The target is an ADF-H domain-containing protein from Dyadobacter.

Target sequence: MKTSSTSPTADSITRIGKFLNAEGQVHAVLSYNGSKNYLLMKWIGYSTDSEIIVALESMKKWSQSQGKARKLRFHVHDTKEVEGSWAGAMDYICNDFFPECHQAGLSCNISIISPDFFSKMASVTLFNQHGATVPTVLVNTLREAESFIAERQAKEA

Starting binder sequence: NKVTKEELEALLEEARALSKNITEKHIEDARAIIALVPKDDPESKEILDEILDELNAKLKKKQ

Predicted starting complex, target first:
Amino acid sequence: MKTSSTSPTADSITRIGKFLNAEGQVHAVLSYNGSKNYLLMKWIGYSTDSEIIVALESMKKWSQSQGKARKLRFHVHDTKEVEGSWAGAMDYICNDFFPECHQAGLSCNISIISPDFFSKMASVTLFNQHGATVPTVLVNTLREAESFIAERQAKEA
Amino acid sequence: NKVTKEELEALLEEARALSKNITEKHIEDARAIIALVPKDDPESKEILDEILDELNAKLKKKQ
């Protein structure tokens, strides 16, 4: 029994999945941060609309099962390495993904903004305009996302 | 919550300053974004249409 692990310096991370594009390259990685209780999707390079939806279906299924059991309230999307636009998946995100994740307990989506103009245009223009059931917060870094989560969780305690 | 006018104007300035490699796919993506803006927000749509005009102008310059 290890009693000296009461102040860990590293988070408990579970790797849930990797998603490959048609060229066999990783375009998304899904993980769960158990120390801070959020689900993270990291997007890398270009993804087609169908590839985005496949990855998000996996995130949704985890959110509906393991996430619900853990009272998961936060998703984080790291889009810093994204190329191009995800606007083609927006109908799915707003009308299927967010409502179903919200039923499972999701209360806030956090997007780490891409420097890519088209991804930024989509983020600024579309999130929160359509009365989405899950509001989106835009941040610049993972640390900012984690600070937001910690603040919200402290208010619930 | 609506996107603010200030946020959209900042995007327009970025579009004007955008360095050059605009493709047809970029234009189609921008059009898809604009098509999702609610019709009851004509001010946002006007600024977004201006952004699309800037992007189209940059595409034409590559000819």

All structures and binding outcomes here are computed predictions, not measurements.

What does L11T+K25R+L55F do to predicted binding?

Result: It weakens binding sharply, and the starting design remains the parent. The parent's Leu11 lies against target Lys120, Met121 and Val124, its Leu55 meets Phe117 and Phe118, and its Lys25 grazes Tyr46. The mutant cannot be placed reliably. Small, polar threonine may cover the greasy surface poorly, but no mutation is tested alone.

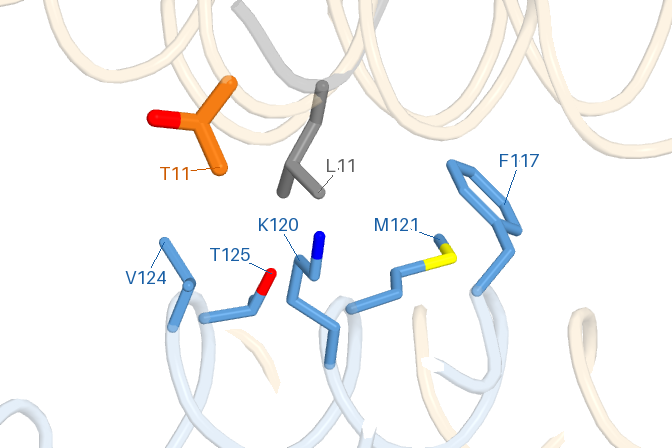
L11T overlaid on the parent's pose near target Phe117, Lys120, Met121, Val124 and Thr125, with the old side chain gray, the new one orange and the target blue. Only one of the repeated predictions is pictured each time, with dashes for its possible hydrogen bonds; the description keeps to bonds found in a majority of the models.

After P38T+S44R, how well is the binder predicted to bind?

Result: Probably far less well, so the parent stays. Binder Pro38, in a loop, only brushes target Gln129, and Ser44 in helix 3 has no lasting contact. Such sparse contacts do not explain why the mutant finds no dependable pose.

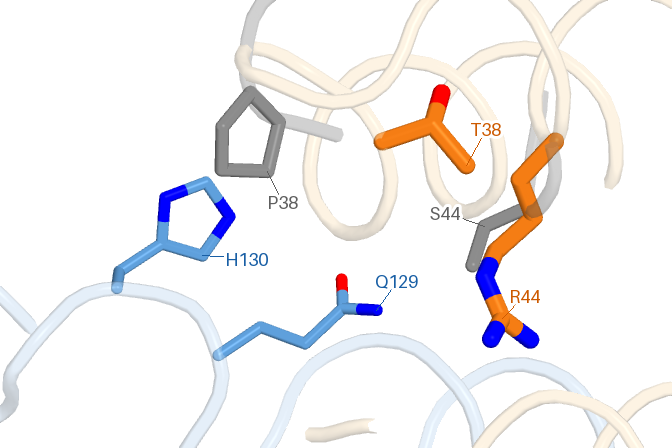
P38T+S44R overlaid on the parent's pose near target Gln129 and His130.

Is predicted binding lower or higher after L36W+L48Y?

Result: Higher, and this mutant becomes the parent. In binder helix 2, Leu36 touches target Met90 and Leu126, whereas Trp36 spans Met90, Asp91 and Cys94 and makes a backbone hydrogen bond to Gln129. In helix 3, Leu48 hardly reaches the target, whereas Tyr48 rests on its Met121 and hydrogen-bonds to Thr125. Both larger rings plausibly fill unused space.

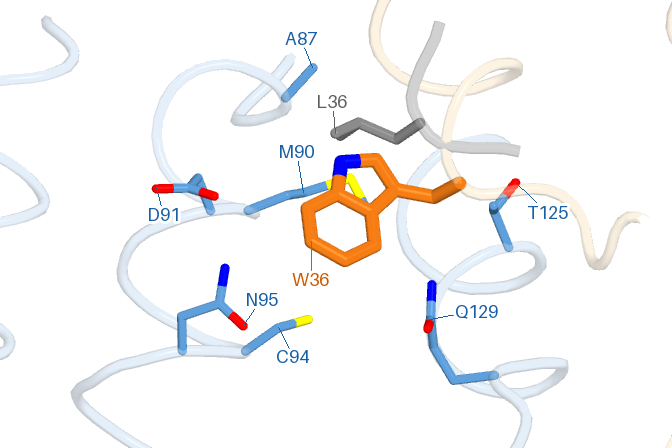
L36W beside target Met90, Asp91, Cys94 and Gln129.

What is W36M+L55F expected to do to binding?

Result: It weakens binding, and the parent is kept. Binder Met36 retains target Met90 and Asp91 but loses Cys94 and the bond to Gln129. Binder Phe55 touches the same two phenylalanines as leucine, while Ala30 leaves target Met121. Losing the broad tryptophan ring is a likely cause, though Phe55 may contribute.

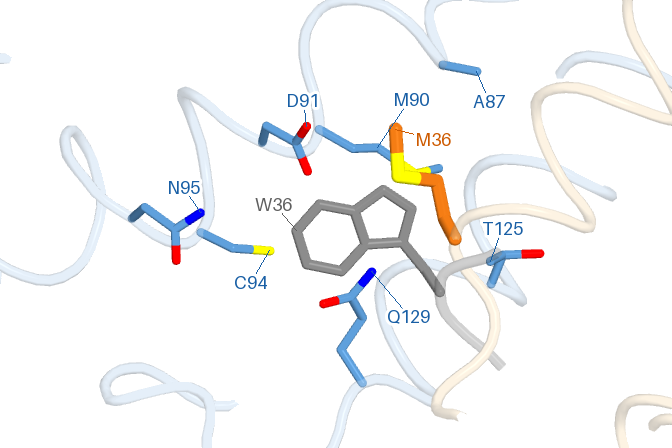
W36M beside target Met90, Asp91, Cys94 and Gln129.

After K2L+L18T+D29A, how well should the binder bind?

Result: Probably less well, so these mutations are dropped. In the binder's loops, Thr18 loses leucine's contact with target Phe117, and Leu2 loses lysine's faint touch on Phe127 and Asn128. Binder Ala29 skims target Ser85 but no longer Ala87, and Glu14 stops nestling against target Lys120. Reduced cover of Phe117 may matter most.

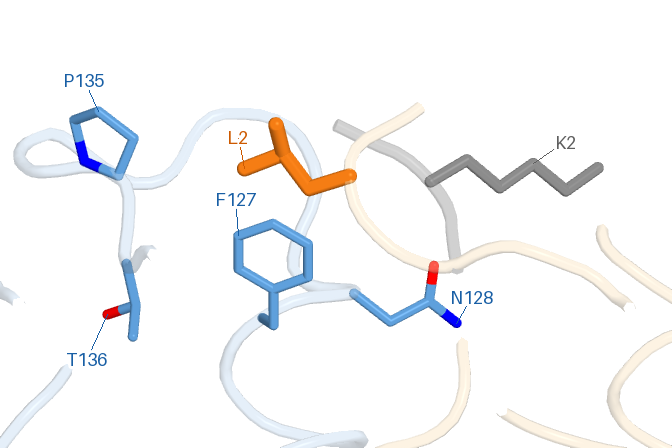
K2L near target Phe127, Asn128, Pro135 and Thr136.

Is modelled binding lower or higher after E14D+L55Q?

Result: Lower, and the parent stands. In binder helix 1, the shorter Asp14 keeps the Phe117 contact and Lys120 salt bridge but no longer lies along that target lysine. Polar Gln55 leaves target Phe117 and Phe118, and binder Leu11 and Ile51 lose Met121. New contacts from binder Asn1, Lys2 and Asp41 apparently cannot offset the lost hydrophobic packing.

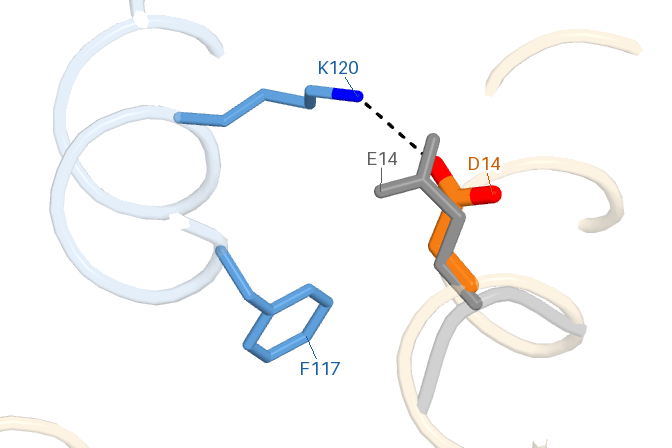
E14D beside target Phe117 and Lys120.

What does A30V+I34K+Y48R do to computed binding?

Result: It weakens binding greatly, and the parent is unchanged. All three original binder residues touch target Met121, and Tyr48 also bonds to Thr125. The mutant has no trustworthy placement. Two positive charges and a bulkier valine probably suit this nonpolar spot badly.

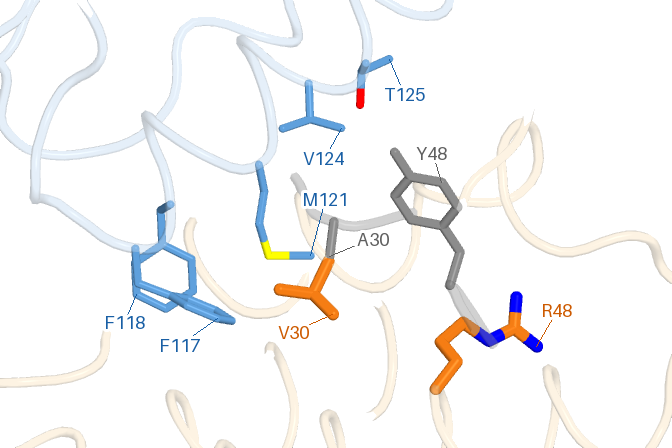
A30V+Y48R near target Phe117, Phe118, Met121, Val124 and Thr125.

After A15L+L18S+P38Q, how well is the binder expected to bind?

Result: Probably much less well, so the parent is retained. Its Ala15 and Leu18 touch target Phe117, and its Pro38 now meets His130. The mutant's position is too uncertain to assign contacts. Leucine may crowd Phe117, serine may expose it, or the loop may need proline's rigidity.

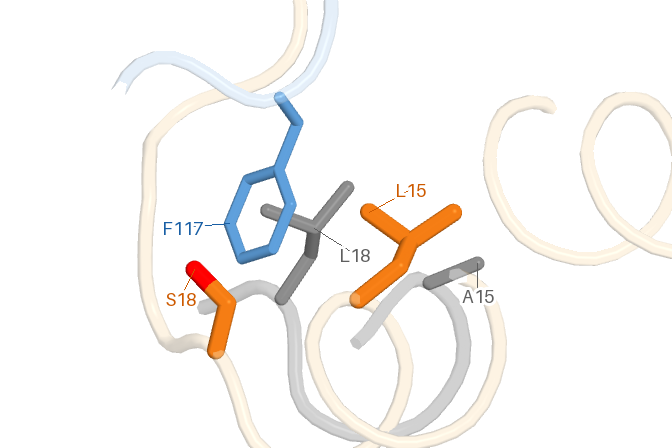
A15L+L18S near target Phe117.

Is predicted binding lower or higher after R31K+I33L?

Result: Higher, making this the new parent. Neither arginine nor lysine at binder position 31 holds a target contact. Leu33, in helix 2, meets the same target residues as isoleucine: Ala87, Met121, Ala122 and Thr125. Binder Asn1 gains a hydrogen bond to the target Thr136 backbone, while Ile34 loses Met121. The contacts leave the gain largely unexplained, though leucine generally favors helices.

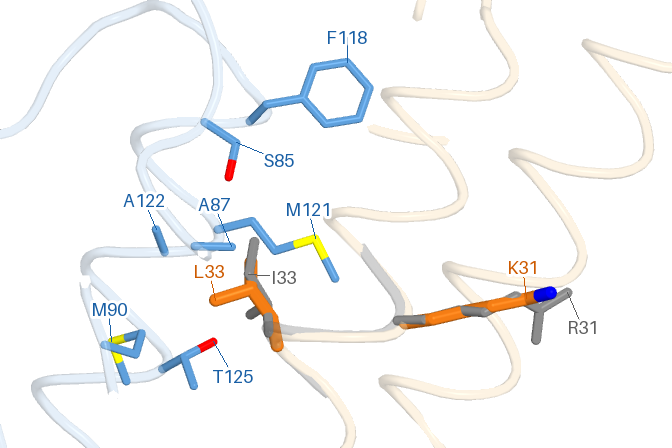
R31K+I33L near target Ala87, Met121, Ala122 and Thr125.

What does K2R+L18M do to modelled binding?

Result: Nothing notable; binding holds steady and the parent stays. Binder Met18 covers target Phe117 and Phe118 as leucine does, suggesting that a similarly sized nonpolar chain can substitute. Binder Arg2, like lysine, only skims the target around Phe127 and Asn128.

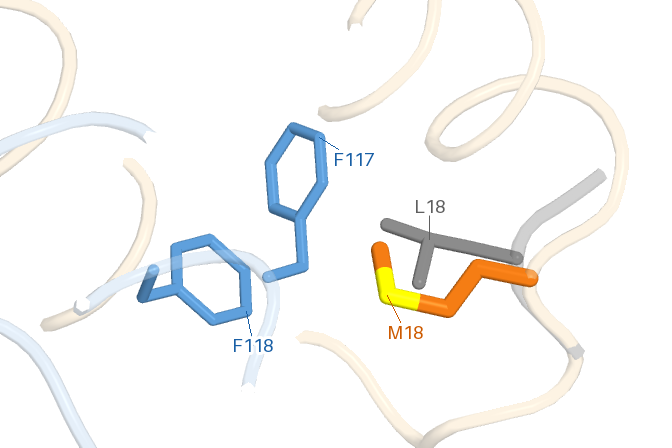
L18M beside target Phe117 and Phe118.

After D29L+D41S, how well is the binder predicted to bind?

Result: Probably far less well, and both mutations are discarded. Binder Asp29 sits against target Ser85, which Leu29 merely brushes. In the binder loop, Ser41 loses aspartate's faint contact with target Asn128. Binder Leu33 also loses target Thr125, and the Asn1 bond disappears. Aspartate may suit the polar Ser85 better, consistent with the earlier Ala29 mutant, though neither change is isolated.

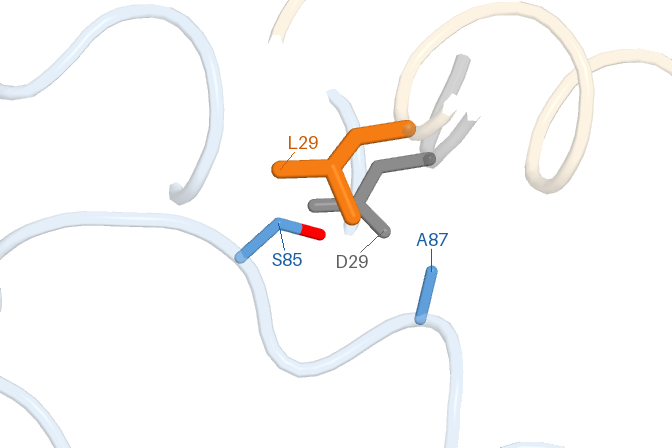
D29L near target Ser85 and Ala87.

Is computed binding lower or higher after L11F+L33V?

Result: Lower, so the parent remains. Binder Phe11 keeps leucine's contacts with target Phe117, Lys120 and Met121, but the smaller Val33 misses Ala87. Binder Glu14 and Ile51 lose packing against target Lys120 and Met121, respectively. New contacts, including a salt bridge from binder Lys25 to target Asp49, apparently do not compensate for a poorer central fit.

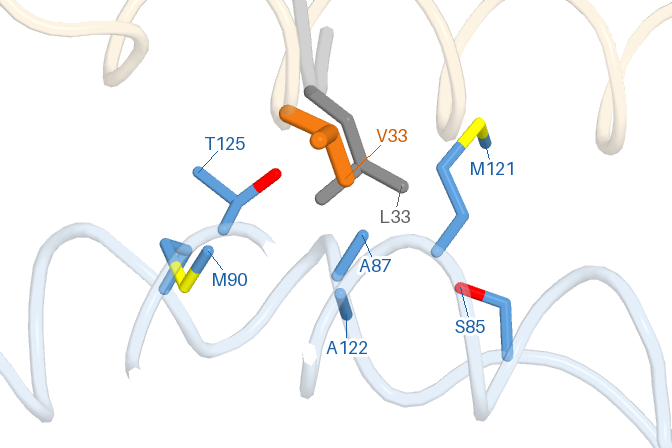
L33V near target Ala87, Met121, Ala122 and Thr125.

What does S44M do to predicted binding?

Result: It strengthens binding, and the mutant takes over as parent. Binder Ser44 scarcely reaches target Asn128, while Met44 settles against it. Binder Tyr48 also gains a hydrogen bond to the target Met121 backbone. This lone mutation earns the credit, probably by filling a gap with an uncharged chain; arginine here belonged to a much poorer mutant.

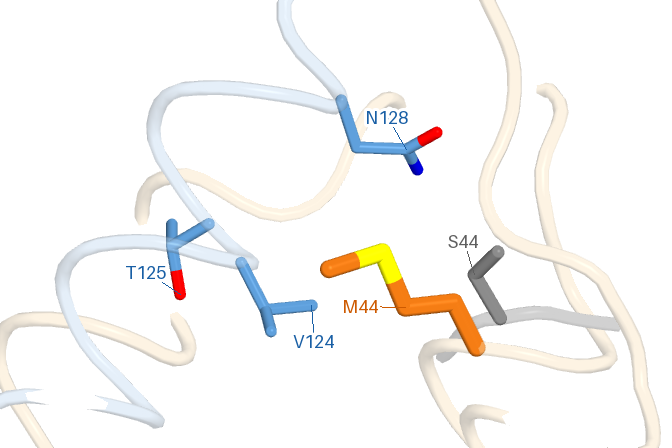
S44M beside target Val124, Thr125 and Asn128.

After D41V+M44L, how well should the binder bind?

Result: Probably about as well as before, and the parent is kept. Binder Leu44 preserves methionine's contact with target Asn128. Val41 gives up the hydrogen bond that Asp41 now makes to that residue, and binder Val3 also lets go of it, while Pro38 moves against it. The Asp41 bond therefore seems dispensable in this setting.

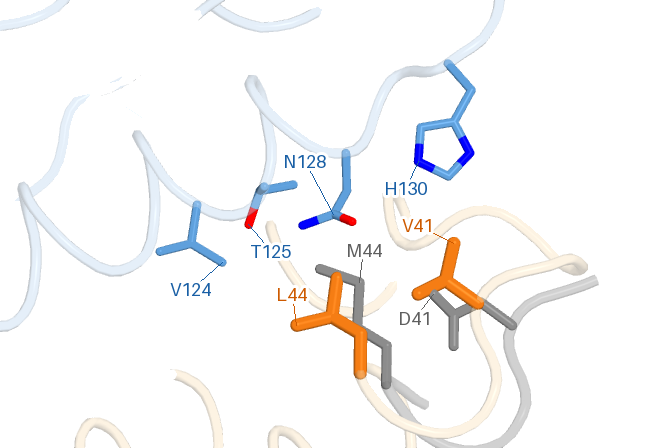
D41V+M44L near target Val124, Thr125, Asn128 and His130.

Is expected binding lower or higher after L18F+A32P?

Result: Much lower, leaving the parent in place. Binder Phe18 still meets target Phe117 and Phe118, but Pro32 loses alanine's light touch on Ala87. Binder Ile22 and Ala30 lose target Phe118 and Met121, and Lys20 loses its salt bridge to Asp116. Proline lacks a backbone amide hydrogen and may distort helix 2, although the bulkier Phe18 could share the blame.

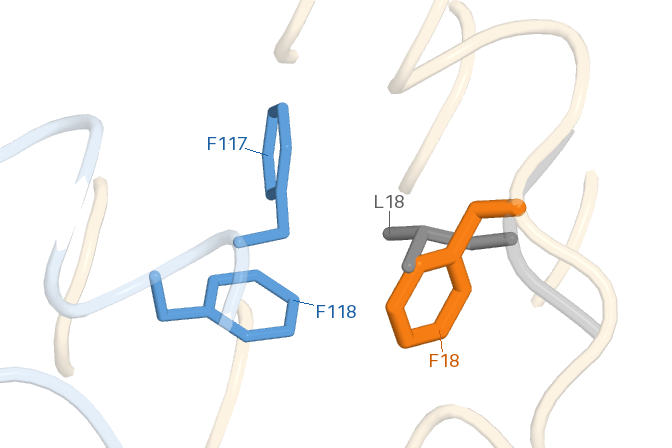
L18F beside target Phe117 and Phe118.

What does L33F do to modelled binding?

Result: It weakens binding severely, and the parent keeps Leu33. Binder Phe33 retains target Ala87, Ala122 and Thr125 but trades Met121 for Met90. Despite some new contacts elsewhere, binder Asp41 and Met44 lose target Asn128, and Tyr48 loses its bond to the Met121 backbone. The ring seems too large for this site and probably displaces neighboring contacts.

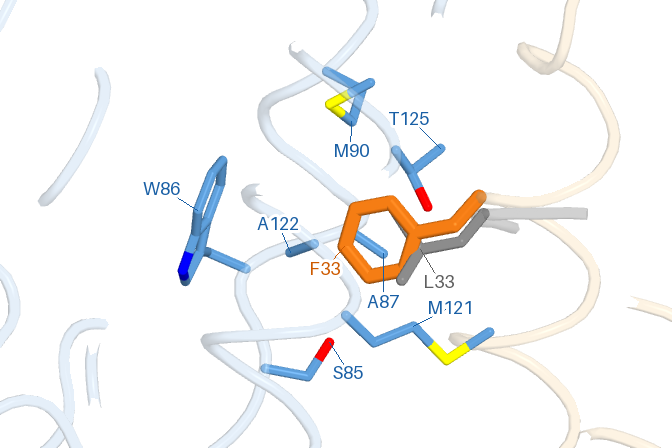
L33F among target Ala87, Met90, Met121, Ala122 and Thr125.

After H26D+A32I+K62S, how well is the binder predicted to bind?

Result: Probably better, and the mutations are carried forward. In binder helix 2, Ile32 presses against target Ala87, which alanine only grazes, and Asp26 keeps histidine's contact with Phe118. Binder position 62 stays clear of the target. The Lys20 salt bridge and Ala30 contact are lost. Added nonpolar cover of Ala87 is a plausible but unisolated cause.

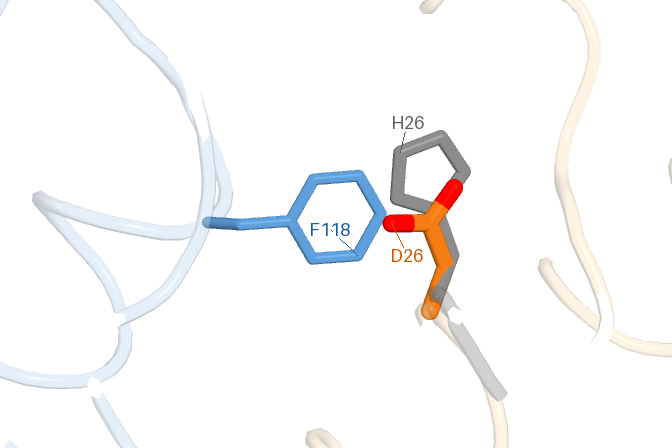
H26D beside target Phe118.

The best design combines H26D+R31K+A32I+I33L+L36W+S44M+L48Y+K62S. It is predicted to bind far better than the starting design, with a confidently modelled interface.

Final binder sequence: NKVTKEELEALLEEARALSKNITEKDIEDAKILIAWVPKDDPEMKEIYDEILDELNAKLKKSQ

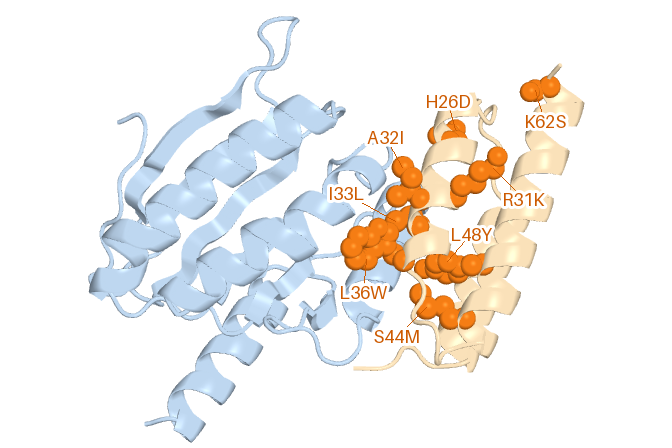
The final complex, with the target pale blue, the binder pale orange and side chains that differ from the start as orange spheres.

The predictions favor close nonpolar cover of the target helix bearing Phe117, Phe118, Met121 and Val124. Binder Leu11, Ala15, Leu18, Ile22, Ile51 and Leu55 supply it, with methionine apparently acceptable at 18 and Glu14 pairing with target Lys120. Binder position 33 does best with leucine, as valine seems small and phenylalanine too large. Also favored in the binder are tryptophan at 36 over target Met90, Asp91 and Cys94, tyrosine at 48 bonding to Thr125, methionine or leucine at 44 against Asn128, and isoleucine at 32 against Ala87.

The predictions argue against charges at binder positions 34, 44 and 48, polar residues at 11, 18 and 55, proline within helix 2, and replacing Asp29 or Pro38. These warnings come from combined mutations, so they are less certain than the preference for methionine over serine at 44 and leucine over phenylalanine at 33.